# Minibinder swaps against an Actinomycetes amidohydrolase

The target is an amidohydrolase from Actinomycetes.

Target sequence: MTPGRIDVHHHAIVPRIAALMRRMGAPFKIPWTLAETFEVLAEQRIDYAVISNPIPVEYLPDAETAKFFCREANEAVAEFAAAHPGRFGLLAALPIPHIDAALAEIEYAHETLGADGFVLIPHSGSDYLGDALFEPVLAELDRRGAVVLVHPMMPPDSAGSSVPAVLADFLLDTTRGAIGLVLSDALDRYPNISFVLAHAGGFLPYAAFRVEALAHGFFGADPVRIREQLGRFYYDTALAGPSALPGLFATVPPDRILFGTDWCAAPHAAVTAAGRALEQQYARLPGAAAAGERTARRLFTGWAAHAAPSPDPVMSEQ

Starting binder sequence: MEKLFDQFFSLFEFIIFFIAKLYGKNKKENGSSDGKFSEEDKKEGQKLFDKMEKKQKKIDDYFKNY

Computed backbone of the complex, before any changes:
């Protein structure tokens, strides 16, 4: 029996959020069900899914509203996870750019909600990860040894483009955040954060040769150091597919590549197709799947803390 | 609002942005602390949801044969 997976990139409109939407008078059906979610978990051999629901804080009118929606989203997922012991975890959303509220939410999510980690959008307004705005948040996450999923949103400069942002600009958002962390030396200043880059790292594996060469030429950066820092990130496989996976595995060691689905943002058939492409890639790389899964189980520990009363998830006879 | 939602891939993203955008609008304009949707917002929301649902179905159908 093949060991189960941790899904590091999973979204869910859990019952408490669905109830809030109905109380607000949302007129449409909720396009998420527990039954279909468990079908996806079974199909993809997922033992534990770490739920992240990024909050578009810049569309909210003030700090109190941002604080409320992040707290509500985080509590709702934690409540759902508690109802399904050993099956779901939380990557907590933070109300950046409201830094005092974000610091309070980090403490609450970690100490009270038992979050596995956090989800960060790579930007706030025109500030990207690596810019001064993020420094207090990164320092606190480092102090806690946090796991951080870097998950894109629409970049601030996409609104005027005739090209839909979802096609390329979301991948650019993650890419900018990662490069900002490298060029600001944030990975050296905050070595205890484990950054997971969504969607195969966006364009970063594709652009790695270019980033190394141009950062050297324009900024005097050591290209060997840049290459080493790109290797410090973790990369999820959510919607990577057959076009991205060969380049990702050629650029990044297998123990840095983590399974993710993007369910429920991705429709079920897309999750199935991406999962098939990943299995085809792993068939060419003996040991790679196991290496990635060992890393995911080390980073996301809530599966062990909430496991049902069974002998031992990692020691169980299969 | 329609232009914003044309930028998105999924019903999940649609729902998150719809709630955030309209809650903020209704709170600022009407002073409502609960952010309940007006009848105009509900009608527009259903129209946009139906448009996104059609996109999602096309994506799903494509991948069923992929």
């Amino acid at each position: 029996m093949t060991p189960g997976r941790i899904d590091v990139h999973h979204h869910a409109i859990v019952p408490r959020i669905a109830a809030l939407m109905r109380r607000m008078g949302a007129p449409f059906k909720i396009p998420w069900t527990l039954a279909e979610t468990f079908e996806v978990l079974a199909e993809q051999r997922i033992d534990y899914a770490v739920i992240s629901n990024p909050i578009p804080v810049e569309y909210l009118p003030d700090a109190e509203t941002a604080k409320f929606f992040c707290r509500e989203a985080n509590e709702a997922v934690a409540e759902f996870a508690a109802a399904h012991p050993g099956r779901f975890g939380l990557l907590a959303a933070l109300p950046i750019p409201h830094i005092d509220a974000a610091l309070a939410e980090i403490e609450y999510a970690h100490e009270t909600l038992g979050a596995d980690g956090f989800v960060l959008i790579p930007h706030s307004g025109s500030d990207y990860l690596g810019d001064a705005l993020f420094e207090p948040v990164l320092a606190e996450l480092d102090r806690r040894g946090a796991v951080v999923l870097v998950h894109p949103m629409m970049p601030p400069d996409s609104a005027g483009s005739s090209v839909p942002a979802v096609l390329a600009d979301f991948l650019l958002d993650t890419t900018r955040g990662a490069i900002g962390l490298v060029l600001s030396d944030a990975l050296d200043r905050y070595p205890n954060i484990s950054f997971v880059l969504a969607h195969a790292g966006g364009f970063l594996p594709y652009a790695a040769f270019r980033v190394e060469a141009l950062a050297h030429g324009f900024f005097g950066a050591d290209p060997v150091r840049i290459r080493e820092q790109l290797g410090r990130f973790y990369y999820d496989t959510a919607l990577a597919g057959p076009s991205a996976l060969p380049g990702l595995f050629a650029t990044v060691p297998p123990d840095r590549i983590l399974f993710g689905t993007d369910w429920c943002a991705a429709p079920h058939a897309a999750v199935t197709a991406a999962g098939r492409a990943l299995e085809q890639q792993y068939a060419r790389l003996p040991g790679a799947a196991a290496a990635g899964e060992r890393t995911a189980r080390r980073l996301f520990t809530g599966w062990a803390a909430h496991a049902a009363p069974s002998p031992d998830p990692v020691m169980s006879e299969q | 609002m329609e232009k914003l939602f044309d930028q998105f891939f999924s019903l999940f993203e649609f729902i998150i942005f719809f709630i955030a955008k309209l809650y903020g609008k209704n709170k600022k304009e009407n002073g409502s602390s609960d952010g309940k949707f007006s009848e105009e917002d509900k009608k527009e929301g259903q129209k946009l949801f139906d448009k996104m649902e059609k996109k999602q179905k096309k994506i799903d159908d494509y991948f069923k044969n992929y």

All structures and changes in binding described here come from computation, not measurement.

1. Putting tyrosine in place of Leu4 and methionine in place of Phe49 in the binder weakens predicted binding. Position 4 loses the target's Tyr59, while position 49, in the third helix, keeps target Phe28 but loses Lys29 and Pro31. A flexible chain may cover that loop less well than a ring.

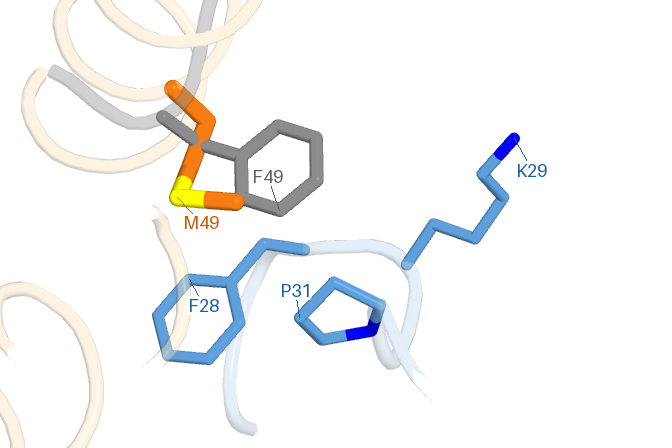
Methionine (new, orange) in place of Phe49 (old, gray), with target Phe28, Lys29 and Pro31 (blue). Only one of the repeated predictions is pictured each time, with dashes for its possible hydrogen bonds; the text follows the consensus of the predictions, so the two can differ.

2. With phenylalanine in place of Tyr23 and tryptophan in place of Phe49, the design ranks far below the parent sequence, still the starting binder. Position 23 keeps its partners, but Trp49 misses target Pro31, and binder Gln46 leaves target Phe28. The larger ring may fit poorly, though the missing hydroxyl could also matter.

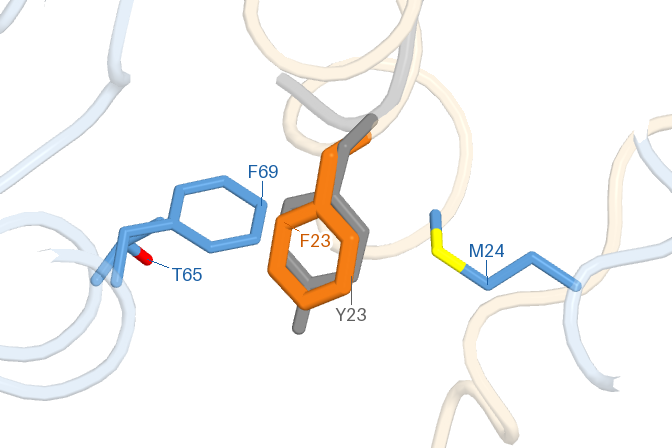
Phenylalanine in place of Tyr23, with target Met24, Thr65 and Phe69.

3. Valine in place of both Leu4 and Leu11 is expected to hurt. Val11 still touches target Pro31, but the shorter Val4, in the first helix, no longer reaches target Tyr59. Elsewhere, binder Lys27 loses its salt bridge to target Asp62, although binder Gln56 gains a hydrogen bond.

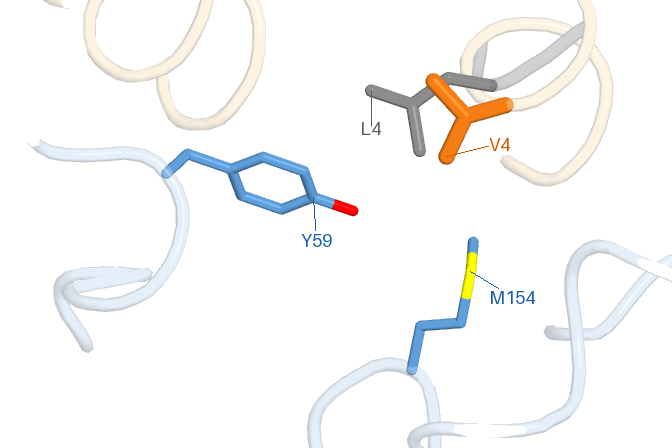
Valine in place of Leu4, with target Tyr59 and Met154.

4. Histidine in place of Phe9 and leucine in place of Gln56 are strongly disfavored by the calculation. His9 still meets target Val166, but binder Gln7 loses its backbone hydrogen bond to that residue. Position 56 hardly engages the target either way, so the more polar ring may be unsettling the binder's first loop.

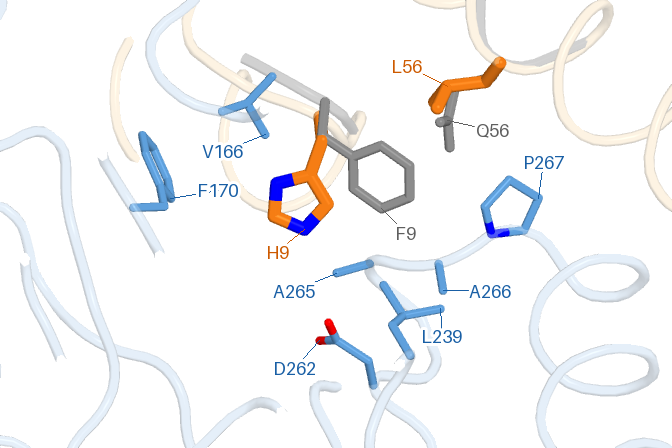
Histidine in place of Phe9 and leucine in place of Gln56, with target residues including Val166 and Pro267.

5. Isoleucine in place of Gly45 and tryptophan in place of Phe63 make predicted binding much weaker. Ile45 settles against target Pro27 and Phe28, and Trp63 keeps the same alanine partners. However, binder Phe8, Phe14 and Phe17 each lose a contact, suggesting that added bulk on the third helix displaces other parts of the interface.

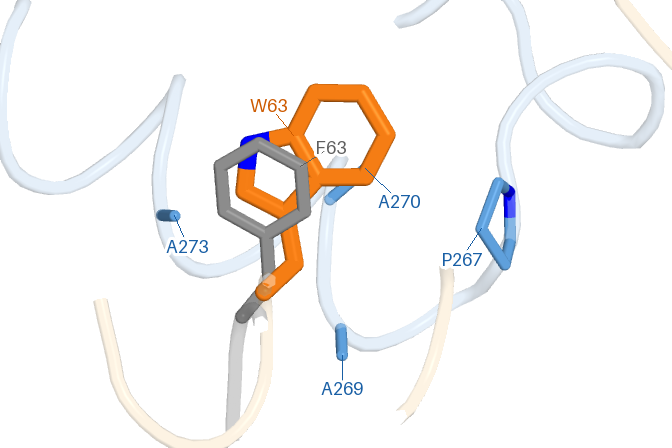
Tryptophan in place of Phe63, with target Pro267, Ala269, Ala270 and Ala273.

6. This trial puts valine in place of Ser10, glutamate in place of Phe37 and methionine in place of Gln46, and ranks far lower. No reliable bound structure emerges, so the new contacts are unknown. In the parent sequence, Phe37 lies against target Met24, Gly25 and Ala26, a patch that probably suits a charge poorly.

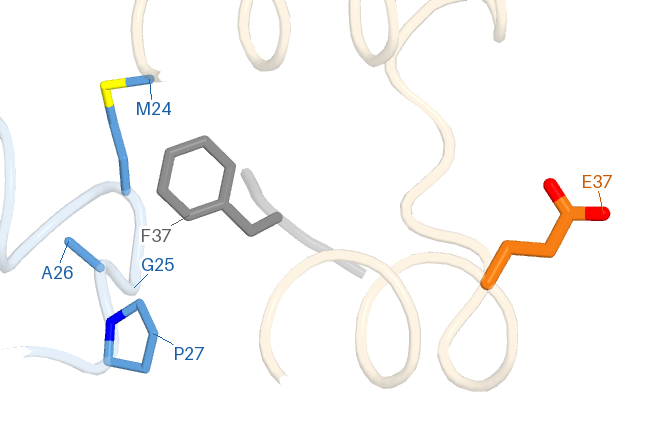
Glutamate in place of Phe37, overlaid on the parent's pose, with target Met24 through Pro27.

7. With leucine in place of Ser10, tryptophan in place of Phe18 and isoleucine in place of Asp34, predicted binding is weaker. Leu10 keeps target Ala265, and Ile34 has no lasting contact. Trp18 extends onto target Ala26 and Pro27, while binder Phe37 loses Ala26, so the big ring may compete with the binder's own loop.

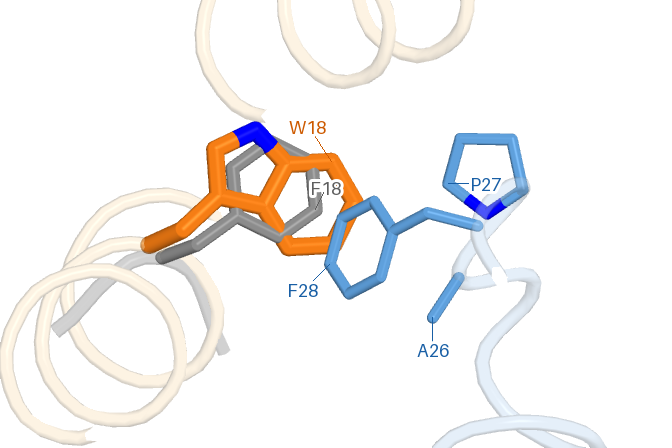
Tryptophan in place of Phe18, with target Ala26, Pro27 and Phe28.

8. Leucine in place of Phe9, aspartate in place of Glu53 and valine in place of Phe63 are expected to hurt badly. Leu9 keeps target Val166, but Asp53 drops the salt bridge to target Lys29 and Val63 misses target Ala273. Binder Asp60 also loses its contacts. Shorter side chains plausibly loosen the third helix's grip.

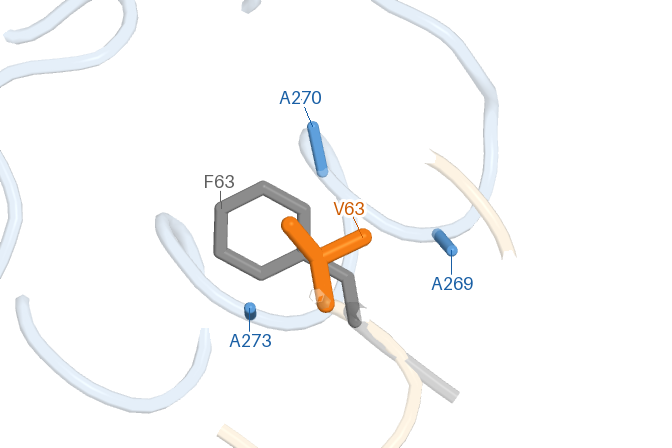
Valine in place of Phe63, with target Ala269, Ala270 and Ala273.

9. A design with arginine in place of Asp6 and glutamine in place of Tyr66 ranks lower. Position 6 only grazes target Pro164 in either form. At the binder's tip, Gln66 gives up the ring's contact with target Ala273, a possible source of the cost.

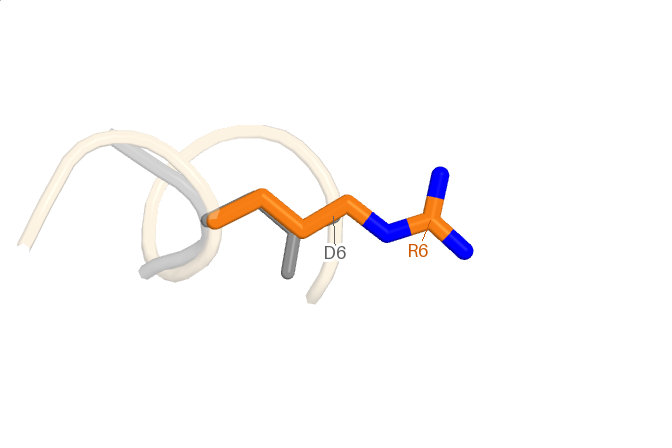
Arginine in place of Asp6, with no target residue near enough to show.

10. Glutamine in place of Phe14, proline in place of Ile19 and phenylalanine in place of Ala20 are heavily disfavored. The calculation finds no trustworthy arrangement of the complex. In the parent sequence, these second-helix positions cover target Phe28, Met21, Met24, Phe69 and Leu60. A mid-helix proline could distort that whole face, though its effect is not isolated.

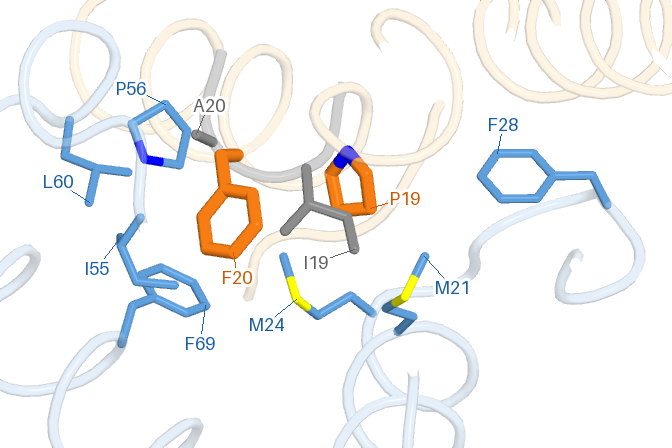
Proline in place of Ile19 and phenylalanine in place of Ala20, with target residues including Met21, Leu60 and Phe69.

11. Tryptophan in place of Leu4, asparagine in place of Glu13 and arginine in place of Lys21 give weaker predicted binding. Neither Trp4 nor Asn13 holds a stable contact, and Arg21 only brushes target Tyr59, where Leu4 and Lys21 both rest in the parent sequence. Binder Gln7 also loses its hydrogen bonds to target Ala165 and Val166.

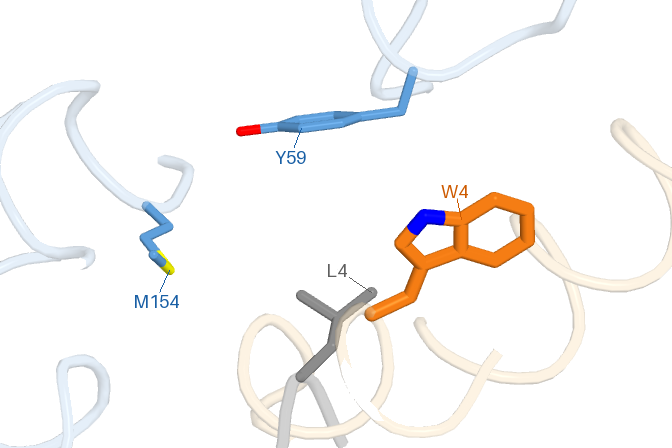
Tryptophan in place of Leu4, with target Tyr59 and Met154.

12. With leucine in place of Phe9, tyrosine in place of Phe14 and leucine in place of Gln46, the design ranks lower. Leu9 retains target Val166, but Tyr14 scarcely meets target Phe28, and Leu46 shifts from that ring to Pro27. Binder Phe8 also loses target Phe170, so poorer coverage of the target's aromatic rings may be responsible.

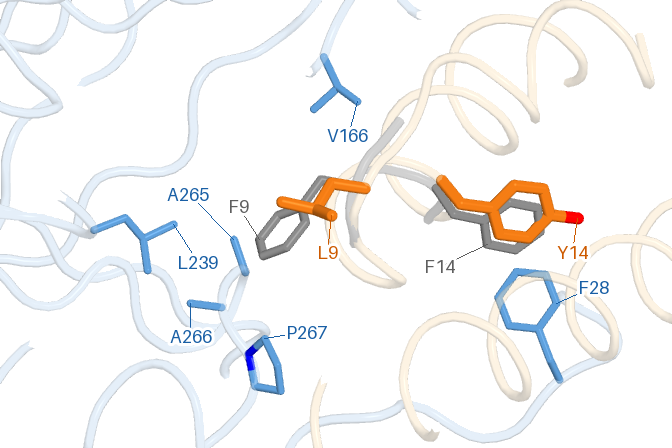
Leucine in place of Phe9 and tyrosine in place of Phe14, with target residues including Phe28 and Val166.

13. Tyrosine in place of Phe9, alanine in place of Ile15 and valine in place of Ala20 make predicted binding stronger, and all three enter the parent sequence. Tyr9 keeps target Val166, while Ala15 gives up target Met21. Where Ala20 touches only target Leu60, valine adds Pro56, Tyr59 and Phe69. Filling this hydrophobic pocket is a plausible gain, but the swaps are not tested separately.

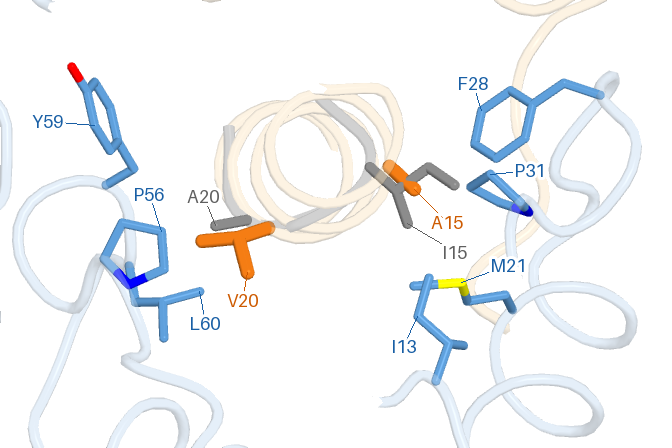
Alanine in place of Ile15 and valine in place of Ala20, with target residues including Met21, Pro56 and Leu60.

14. Serine in place of Leu4, valine in place of Glu13 and glutamate in place of Phe37 are disfavored relative to the new parent sequence. Ser4 loses target Tyr59, Val13 finds no steady partner, and Glu37 leaves target Met24 and Gly25. Polar residues at positions 4 and 37 appear to sacrifice useful nonpolar packing.

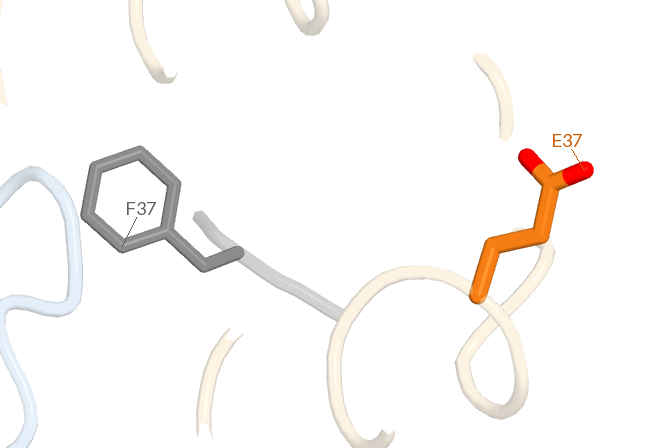
Glutamate in place of Phe37, with the old binder overlaid on the new pose and no target residue near enough to show.

15. Methionine in place of Tyr9, aspartate in place of Phe12 and isoleucine in place of Glu13 are expected to hurt greatly. The variant cannot be placed on the target with confidence. In the parent sequence, Phe12 nestles among target His11, Ile13, Asn53, Cys264 and Ala265, where a short, charged side chain would probably be costly to bury.

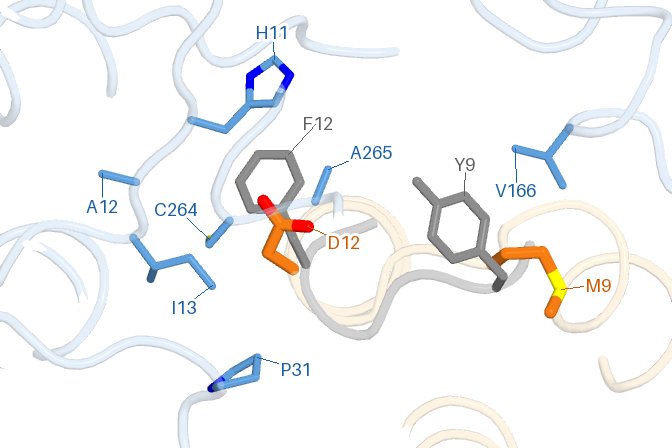
Aspartate in place of Phe12 and methionine in place of Tyr9, with target residues including His11, Ile13 and Val166.

16. Tyrosine in place of Phe8 and lysine in place of Gln46 leave predicted binding about the same, and neither is kept. Tyr8 holds target Phe170 but loses Met154, while Lys46 comes to rest on target Pro27. Gains and losses here and elsewhere seem to cancel.

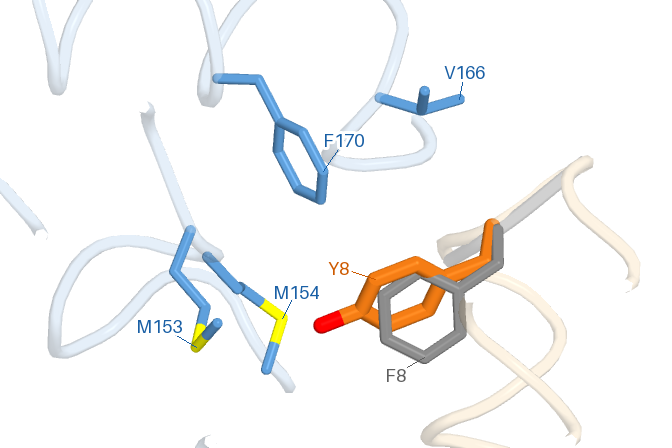
Tyrosine in place of Phe8, with target Met153, Met154, Val166 and Phe170.

17. With proline in place of Leu11 and tyrosine in place of Phe18, the design ranks higher, and both swaps are kept. Their target partners are unchanged: Pro31 for position 11, and Pro27 and Phe28 for position 18. Changes elsewhere are mixed, so contacts do not explain the gain. Proline may help shape the start of the second helix.

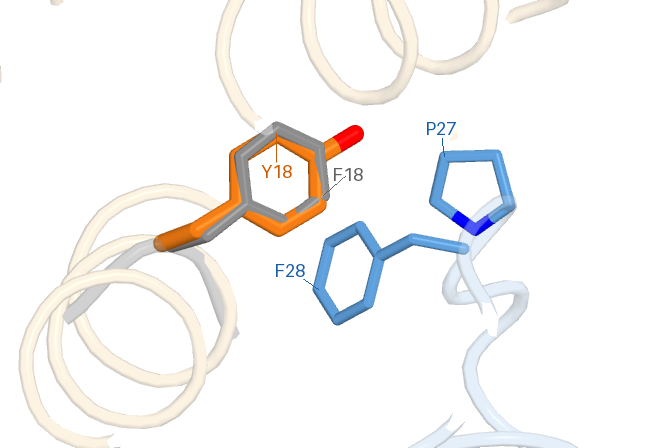
Tyrosine in place of Phe18, with target Pro27 and Phe28.

The best design carries Tyr9, Pro11, Ala15, Tyr18 and Val20 from trials 13 and 17. It ranks far above the starting binder, and its interface is predicted with confidence.

Final binder sequence: MEKLFDQFYSPFEFAIFYIVKLYGKNKKENGSSDGKFSEEDKKEGQKLFDKMEKKQKKIDDYFKNY

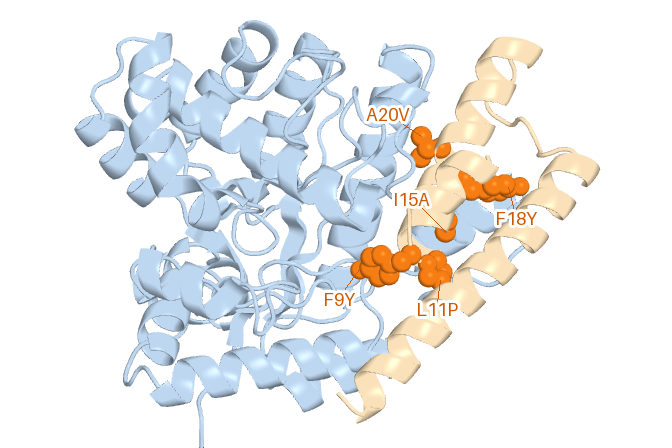
The final complex, with the target pale blue, the binder pale orange and side chains that differ from the start as orange spheres.

Against this target, the predictions favor a largely hydrophobic second helix. Binder Phe12 sits beside target His11 and Ile13, rings at positions 14 and 18 cover target Phe28, and Ile19 meets target Met21. Valine at position 20 suits the pocket formed by target Pro56, Leu60 and Phe69. Alanine suffices at position 15, and proline fits at position 11.

Around this core, the predictions favor binder Tyr9 against target Val166, and phenylalanines at positions 37, 49 and 63 against target Met24, Phe28 and the Ala269 helix respectively. They also favor keeping binder Gln7's hydrogen bonds and a glutamate at position 53, long enough to reach target Lys29.

Disfavored designs include those with acidic residues at positions 12 or 37, proline at 19, a replacement for Leu4, or a resized side chain at 49 or 63. Because every trial combines swaps, each of these single-position preferences remains an inference.